Reshaping a nanobody against a putative archaeal transcriptional regulator

The target, a putative transcriptional regulator from Candidatus Nitrososphaera evergladensis, had this sequence: MSKKGFYEILKYIDSRGPLHYNDILRHAQGTKVVDSRGQVNIIVNGLTSLGLLDRAVSLDKPVRTSYSISKKGKLVLEFLMRLEKEA

The starting nanobody, numbered sequentially and not by an antibody scheme, was: QVQLQESGGGLVQAGESLRLSCAASGGTISDYNMGWFRQAPGKEREFVASINWNGVTYYAMDFVKGRFTISRDNSKNTLYLQMNSLKPEDTAVYYCAAEDNGTWVNIAGAYDYWGQGTQVTVSS

Predicted starting complex, target first:
Amino acid sequence: MSKKGFYEILKYIDSRGPLHYNDILRHAQGTKVVDSRGQVNIIVNGLTSLGLLDRAVSLDKPVRTSYSISKKGKLVLEFLMRLEKEA
Amino acid sequence: QVQLQESGGGLVQAGESLRLSCAASGGTISDYNMGWFRQAPGKEREFVASINWNGVTYYAMDFVKGRFTISRDNSKNTLYLQMNSLKPEDTAVYYCAAEDNGTWVNIAGAYDYWGQGTQVTVSS
């Protein structure tokens, strides 16, 4: 998992969330943040397992997950943004 | 550990309104994703509405969204559910819940902290 892919996807969700998976995928591919579609899935699953994203299930069909930044995710993002500015 | 206490339930006539409150202690509600769930006799507990730590709201179905409003007052550390145009099918025990794990905001199984519930009964 690249540091840039992880950081850029978390930042996008913070700025534009709630987002469906396909919204995240289109952004990551369009901006070349990732090399492949599989990397987006790995990053989103990683962010989720770390507790950095909140999820909601739609009741409409097709059933979809929407993602938004969790409180922990926001704190992590703010820390990473500070490190970027000081580098 | 956050503790939750619901109030404001009771017996009302169809078409009337109720406001439920959920007072939190031992934790700050803006640190949590907060939700309302309800359970009617013989049914499973179902999602009503939630408000995440950042203030984003979620509602179960369109008919609930048009009649029910979730809100919070961080200065009072209290979550609210405004229920308008009540119907007999809204009769249930209403539960306040909280979670801070960054999981599902509209699934009961994702919530770790629960109140004891308040009964809402809507007569025809």

The site ran from a target strand (L53 to V57) to I69, S70 and a helix bearing K71, K72 and K74. The binder's CDR3 lay along the strand, while CDR1 and CDR2 reached the lysines. Nothing was measured, and all structures and outcomes here were computed. Each step mutated the best design so far, called the reference.

Step 1 was D31Y + G102R. In CDR1, D31 had formed a salt bridge with target K71, and in CDR3, G102 had grazed target G51, L53, D54 and S70. Against the reference, the pair was predicted to leave a far poorer binder. No reliable pose emerged. Arginine may not have fitted in the glycine's space, though the tyrosine could also have been responsible.

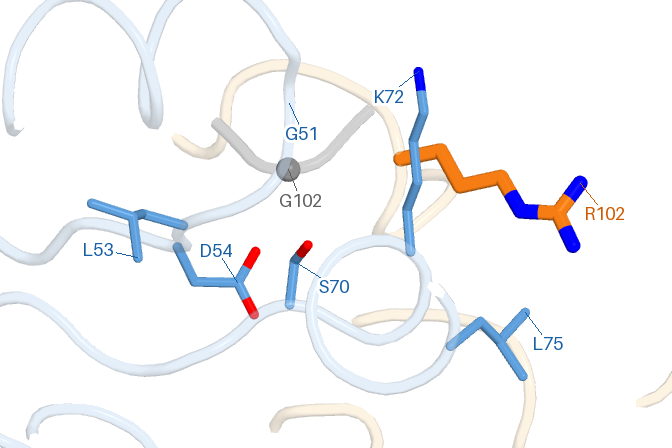
G102R overlaid on the earlier pose near target G51, L53, D54 and S70, with the old side chain gray, the new one orange and target residues blue. Dashes in these pictures mark polar contacts in a single prediction; some don't hold up in repeat predictions, and the text doesn't count them.

Step 2 was Y58L + D112S. In CDR2, Y58 had rested on target A56, while D112 in CDR3 had no lasting contact. The modelled variant engaged the target more strongly and became the reference. L58 lay against target L59, and S112 stayed clear. Binder T103 gained a backbone hydrogen bond to target D54, and binder E99 no longer sat near that acid. A small repositioning may have eased the charge repulsion.

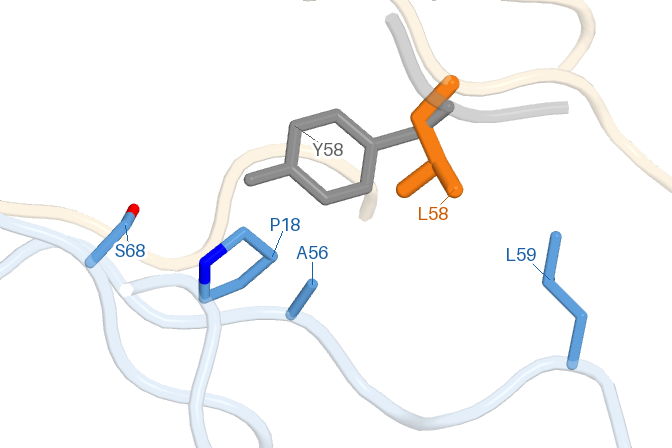
Y58L with target P18, A56, L59 and S68.

Step 3 was N52G + E99S, in CDR2 and CDR3, where neither residue had been touching the target consistently. Of the two designs, the better predicted binder was the variant, which was carried forward. The new residues made no lasting contacts either, so contacts did not explain the gain. Less negative charge near target D54, or more room in CDR2, might have helped.

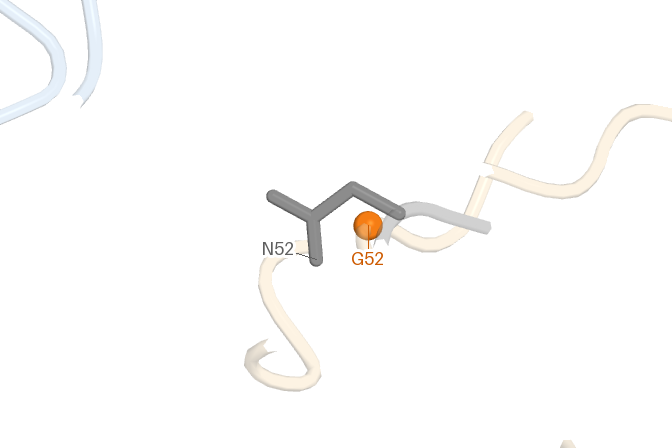
N52G, with no target residue close enough to draw.

Step 4 was N54T + L58Y. Binder N54 had no regular partner, and L58 by then only brushed target A56. These mutations were predicted to weaken binding greatly. The restored tyrosine packed against target A56 and hydrogen-bonded to S66, but binder I107 lost target V57, and T54 found no partner. The ring may have displaced CDR3, or threonine may have strained the CDR2 turn.

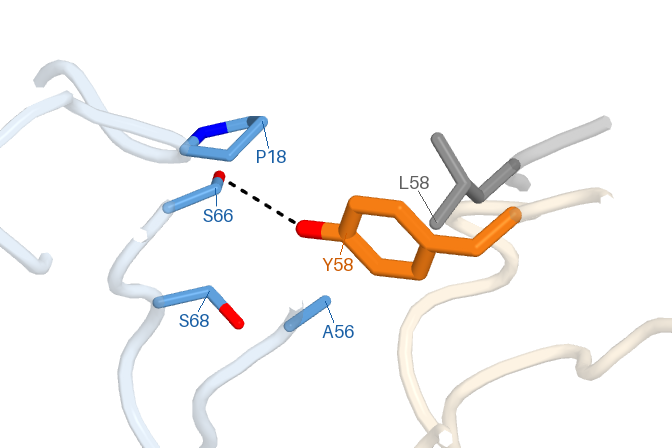
L58Y with target P18, A56, S66 and S68.

Step 5 was W53Q + V105I. Binder W53 had packed against target I69, S70, K71 and K74 and hydrogen-bonded to the I69 backbone. V105 had covered target D54 and A56 and paired backbones with R55. The variant was computed to engage the target far less strongly, and its placement was uncertain. Glutamine probably could not replace a broad ring lying against lysine chains, although isoleucine may also have crowded the strand.

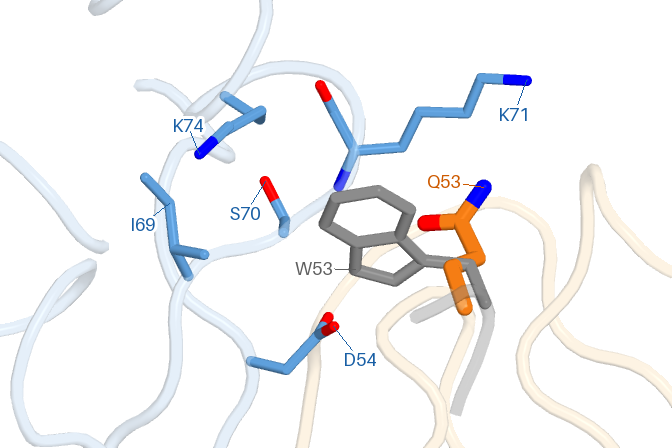
W53Q overlaid on the earlier pose with target I69, S70, K71 and K74.

Step 6 was S30W + N54V. Binder S30 had skimmed target K71, and N54 had no stable contact. The reference was by far the better predicted binder. The variant had no dependable pose, which the old contacts did little to explain. Asparagine tolerates turn geometries that valine resists, so CDR2 may have been distorted.

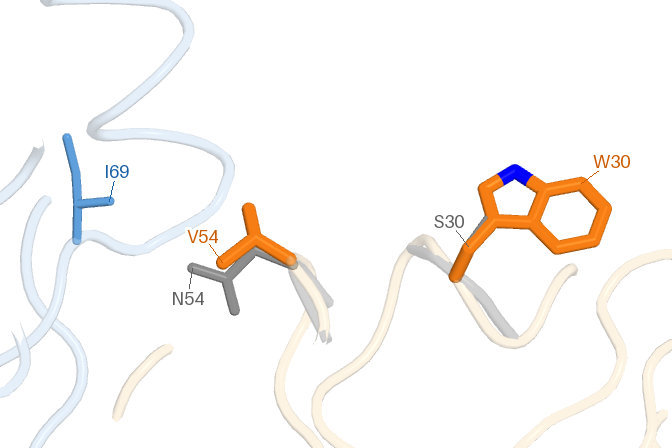
N54V and S30W overlaid on the earlier pose with target I69.

Step 7 was N101G + V105P. In CDR3, N101 had hydrogen-bonded to the backbone of target K71 and K72 and leaned on K72, while V105 had paired with R55. The mutations were expected to leave a much poorer binder. No convincing complex formed. Proline lacks the backbone NH used in strand pairing and glycine has no side chain, so both attachments may have suffered.

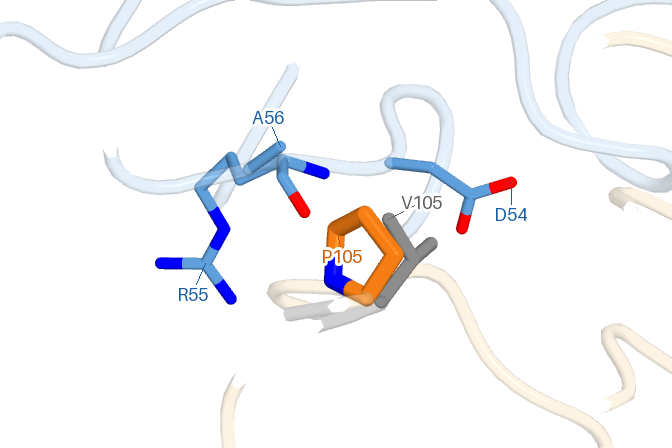
V105P overlaid on the earlier pose with target D54, R55 and A56.

Step 8 was N101L + W104M. N101 had held the target helix, and W104 had spread over target R55, A56, V57 and T65. Predicted engagement was far weaker than the reference's. The binder could not be placed with confidence. Leucine's side chain cannot hydrogen-bond, and flexible methionine probably covered the strand less well than a flat ring.

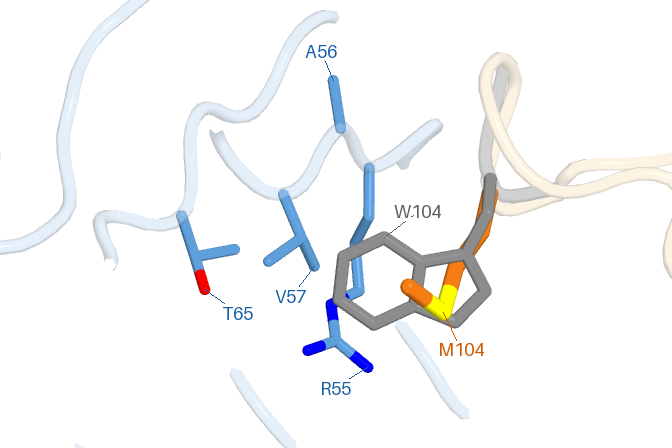
W104M with target R55, A56, V57 and T65.

Step 9 was W53D + N101K, replacing two binder residues that had both touched target K71. Of the two designs, the model strongly preferred the reference as a binder. The variant's pose was unresolved. Any attraction between aspartate and the target lysines seemingly failed to make up for the lost ring, while K101 may have been repelled by them.

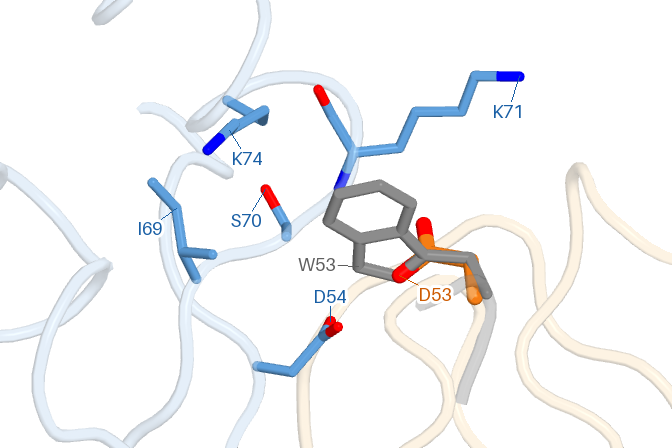
W53D overlaid on the earlier pose with target I69, S70, K71 and K74.

Step 10 was G52N + W53R. Binder G52 had made no lasting contact, whereas W53 had spanned target I69 to K74. Against the reference, predicted binding fell sharply. There was no trustworthy pose. Asparagine at 52 had been compatible with the starting pose, so suspicion fell mainly on placing arginine among lysines.

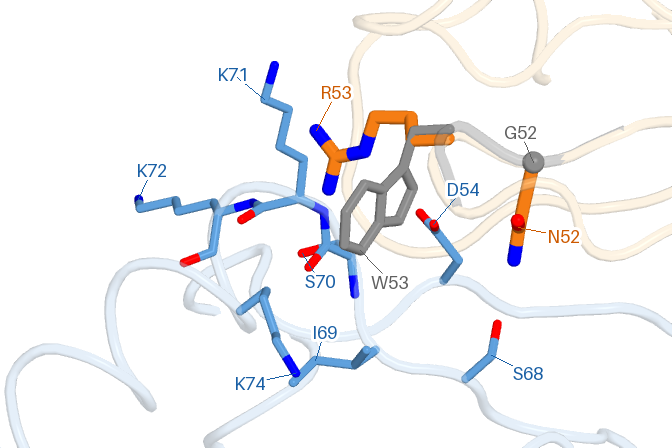
W53R and G52N overlaid on the earlier pose with target S68, I69, K71 and K74.

Step 11 was D31A + N101T. D31 had kept its salt bridge with target K71, and N101 its bonds to the K71 and K72 backbone. The variant was predicted to engage the target more strongly and became the reference. A31 only grazed target K71, while T101 packed against S70 and K71 and retained the K71 backbone bond. Threonine's hydroxyl and methyl may have combined bonding with a snug fit, and the salt bridge appeared dispensable in this pairing.

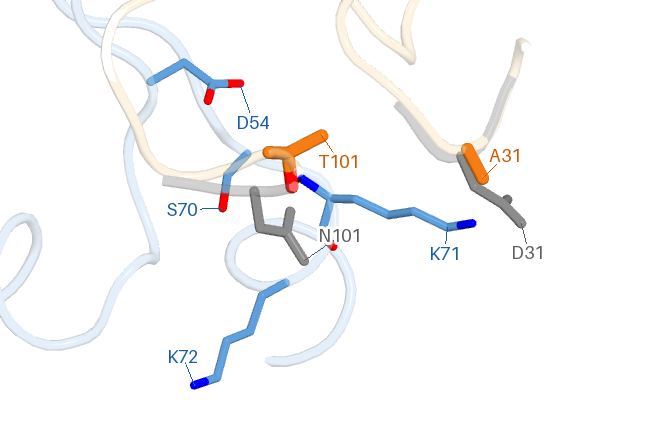
N101T and D31A with target D54, S70, K71 and K72.

Step 12 was N54W + T103S. Binder N54 had lightly touched target I69, and T103 had made backbone hydrogen bonds to target D54 and R55. The better predicted binder, by a wide margin, was the reference. S103 kept both bonds and W54 reached target K74, but W53 lost its hold on I69 and T101 its bond to K71. The added ring probably pushed its neighbor out of place.

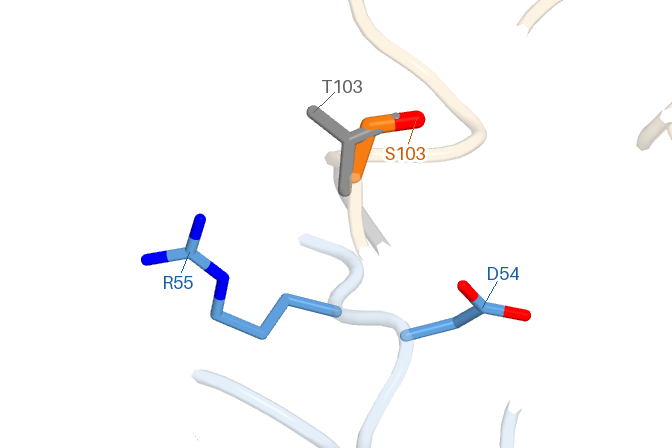
T103S with target D54 and R55.

Step 13 was V56I + V105K. In CDR2, V56 had rested on target P18, while V105 had covered target D54 and A56. The pair was modelled to leave a far poorer binder. No clear pose was found. Lysine might have complemented D54, but this position seemed to need a compact side chain, and isoleucine's part remained unknown.

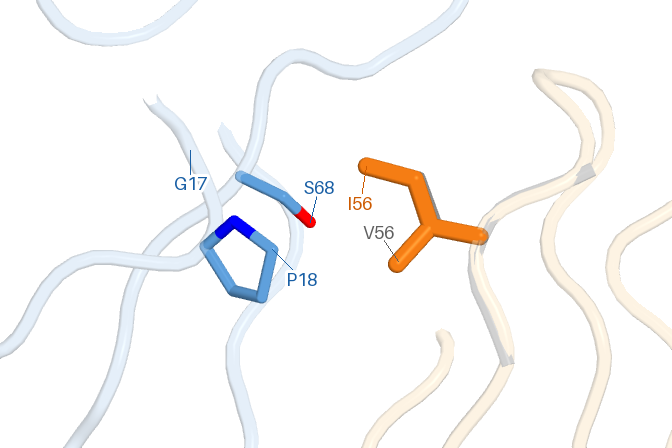
V56I overlaid on the earlier pose with target G17, P18 and S68.

Step 14 was A31P + N33V, both in CDR1. A31 had just reached target K71, and N33 had hydrogen-bonded to target D54. The variant's computed engagement was much weaker, with no settled pose. Valine may have left the acid short of a partner, and proline may have bent the loop.

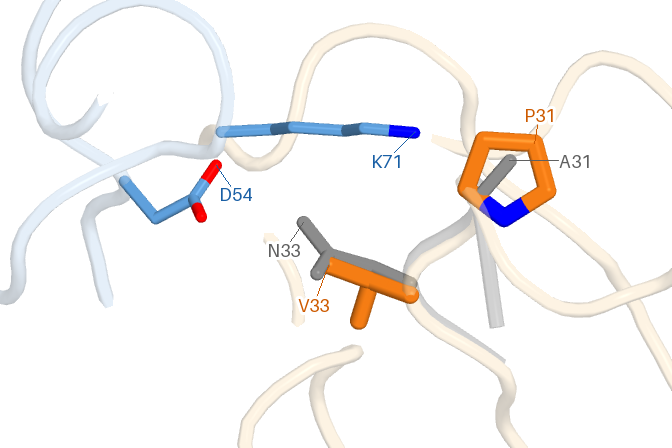
N33V and A31P overlaid on the earlier pose with target D54 and K71.

Step 15 was W53D + W104D. These binder tryptophans had covered the target's I69 to K74 patch and its strand, respectively. The reference was predicted to be much the better binder. The variant could not be positioned reliably. Despite the nearby target lysines and R55, small acids were apparently no substitute for aromatic surface.

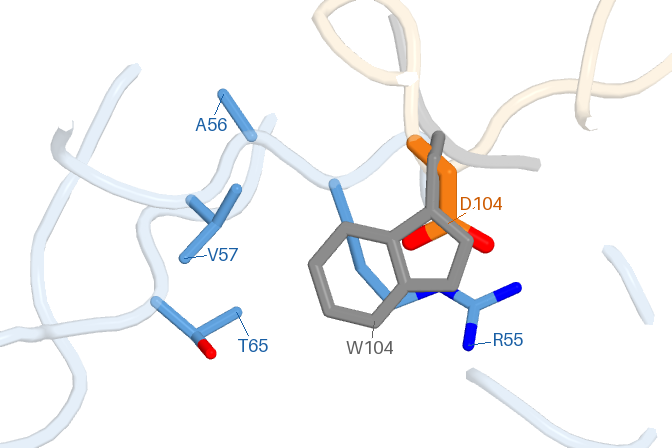
W104D overlaid on the earlier pose with target R55, A56, V57 and T65.

Step 16 was N106Q + I107L. In CDR3, N106 had touched target A56 and bonded to the V57 backbone, and I107 had packed against V57. These conservative mutations were predicted to leave a far weaker binder. Q106 kept those contacts and added packing on target V57, but L107 disengaged and T101 lost target S70 and K71. Small shape changes may have shifted the whole loop.

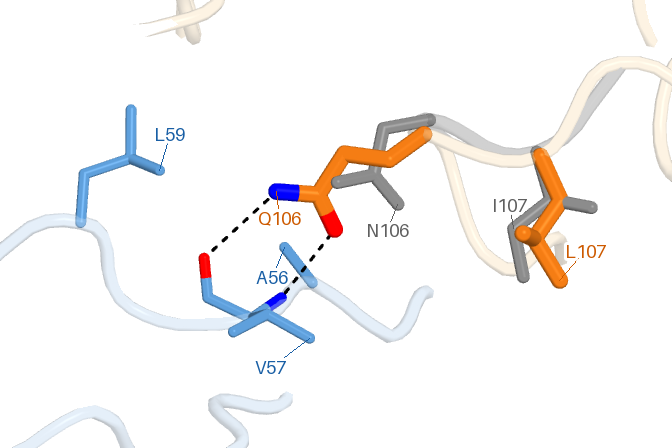
N106Q and I107L with target A56, V57 and L59, the old binder overlaid on the new pose.

Step 17 was N33G + T101D. N33 had bonded to target D54, and T101 had sat against target S70 and K71. The modelled variant engaged far less strongly than the reference and lacked a credible pose. Target D54 would have lost a partner while gaining a like-charged neighbor, a plausible double penalty.

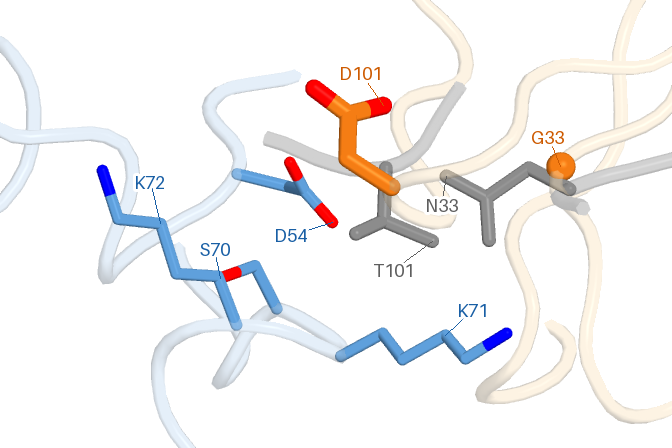
T101D and N33G with target D54, S70, K71 and K72.

Step 18 was G52N + T101S. G52 had no regular contact, and T101 had packed against target S70 and K71 and bonded to the K71 backbone. Of the two, the reference was the better predicted binder. S101 kept K71 and added a hydrogen bond to target D54 but lost the S70 packing, while N52 brushed target S68. The missing methyl or the returning asparagine could have been the cost.

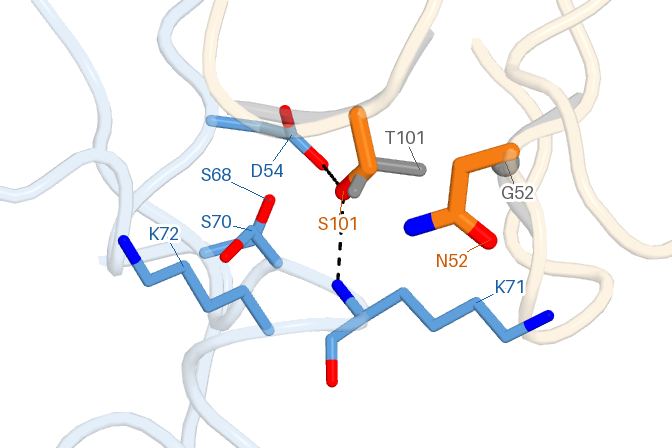
T101S and G52N with target D54, S68, S70 and K71.

The best design overall came from step 11 and carried D31A + N52G + Y58L + E99S + N101T + D112S. It was predicted to bind far better than the start, with moderate confidence in its interface. Its sequence was: QVQLQESGGGLVQAGESLRLSCAASGGTISAYNMGWFRQAPGKEREFVASIGWNGVTLYAMDFVKGRFTISRDNSKNTLYLQMNSLKPEDTAVYYCAASDTGTWVNIAGAYSYWGQGTQVTVSS

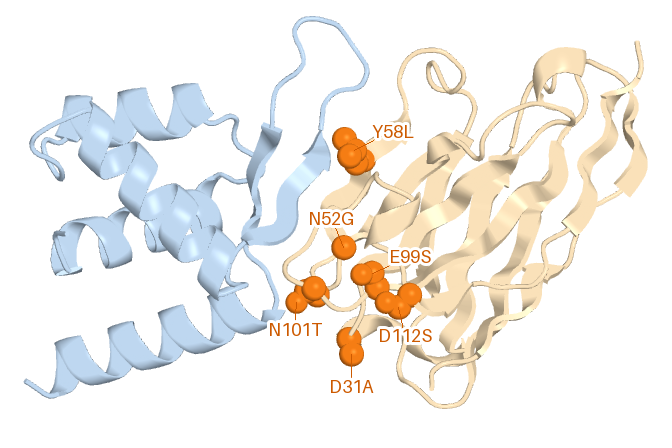
The final complex, with the target pale blue, the binder pale orange and side chains that differ from the start as orange spheres.

Because mutations came in pairs, the preferences at single positions were inferences. The predictions favored a CDR3 paired backbone to backbone with target R55 through T103 and V105, with aromatic W104 across the strand, compact V105 beside it, and N106 and I107 holding target V57. At the helix they favored a broad ring at binder 53 and a small, neutral hydrogen-bonding residue at 101, with threonine in the best design. Target D54 was best served by binder N33 and the backbone of G102 and T103, with no acid nearby. At the edges, V56 met target P18 and framework M61 met target D60.

The predictions went against replacing either interface tryptophan, putting charge at 53, 101, 104 or 105, and adding bulk at 102 or branching or bulk at binder 54. Extra contacts were no guarantee of improvement. The favored designs trimmed side chains and shed acids around the interface while leaving the tryptophans and the strand pairing intact.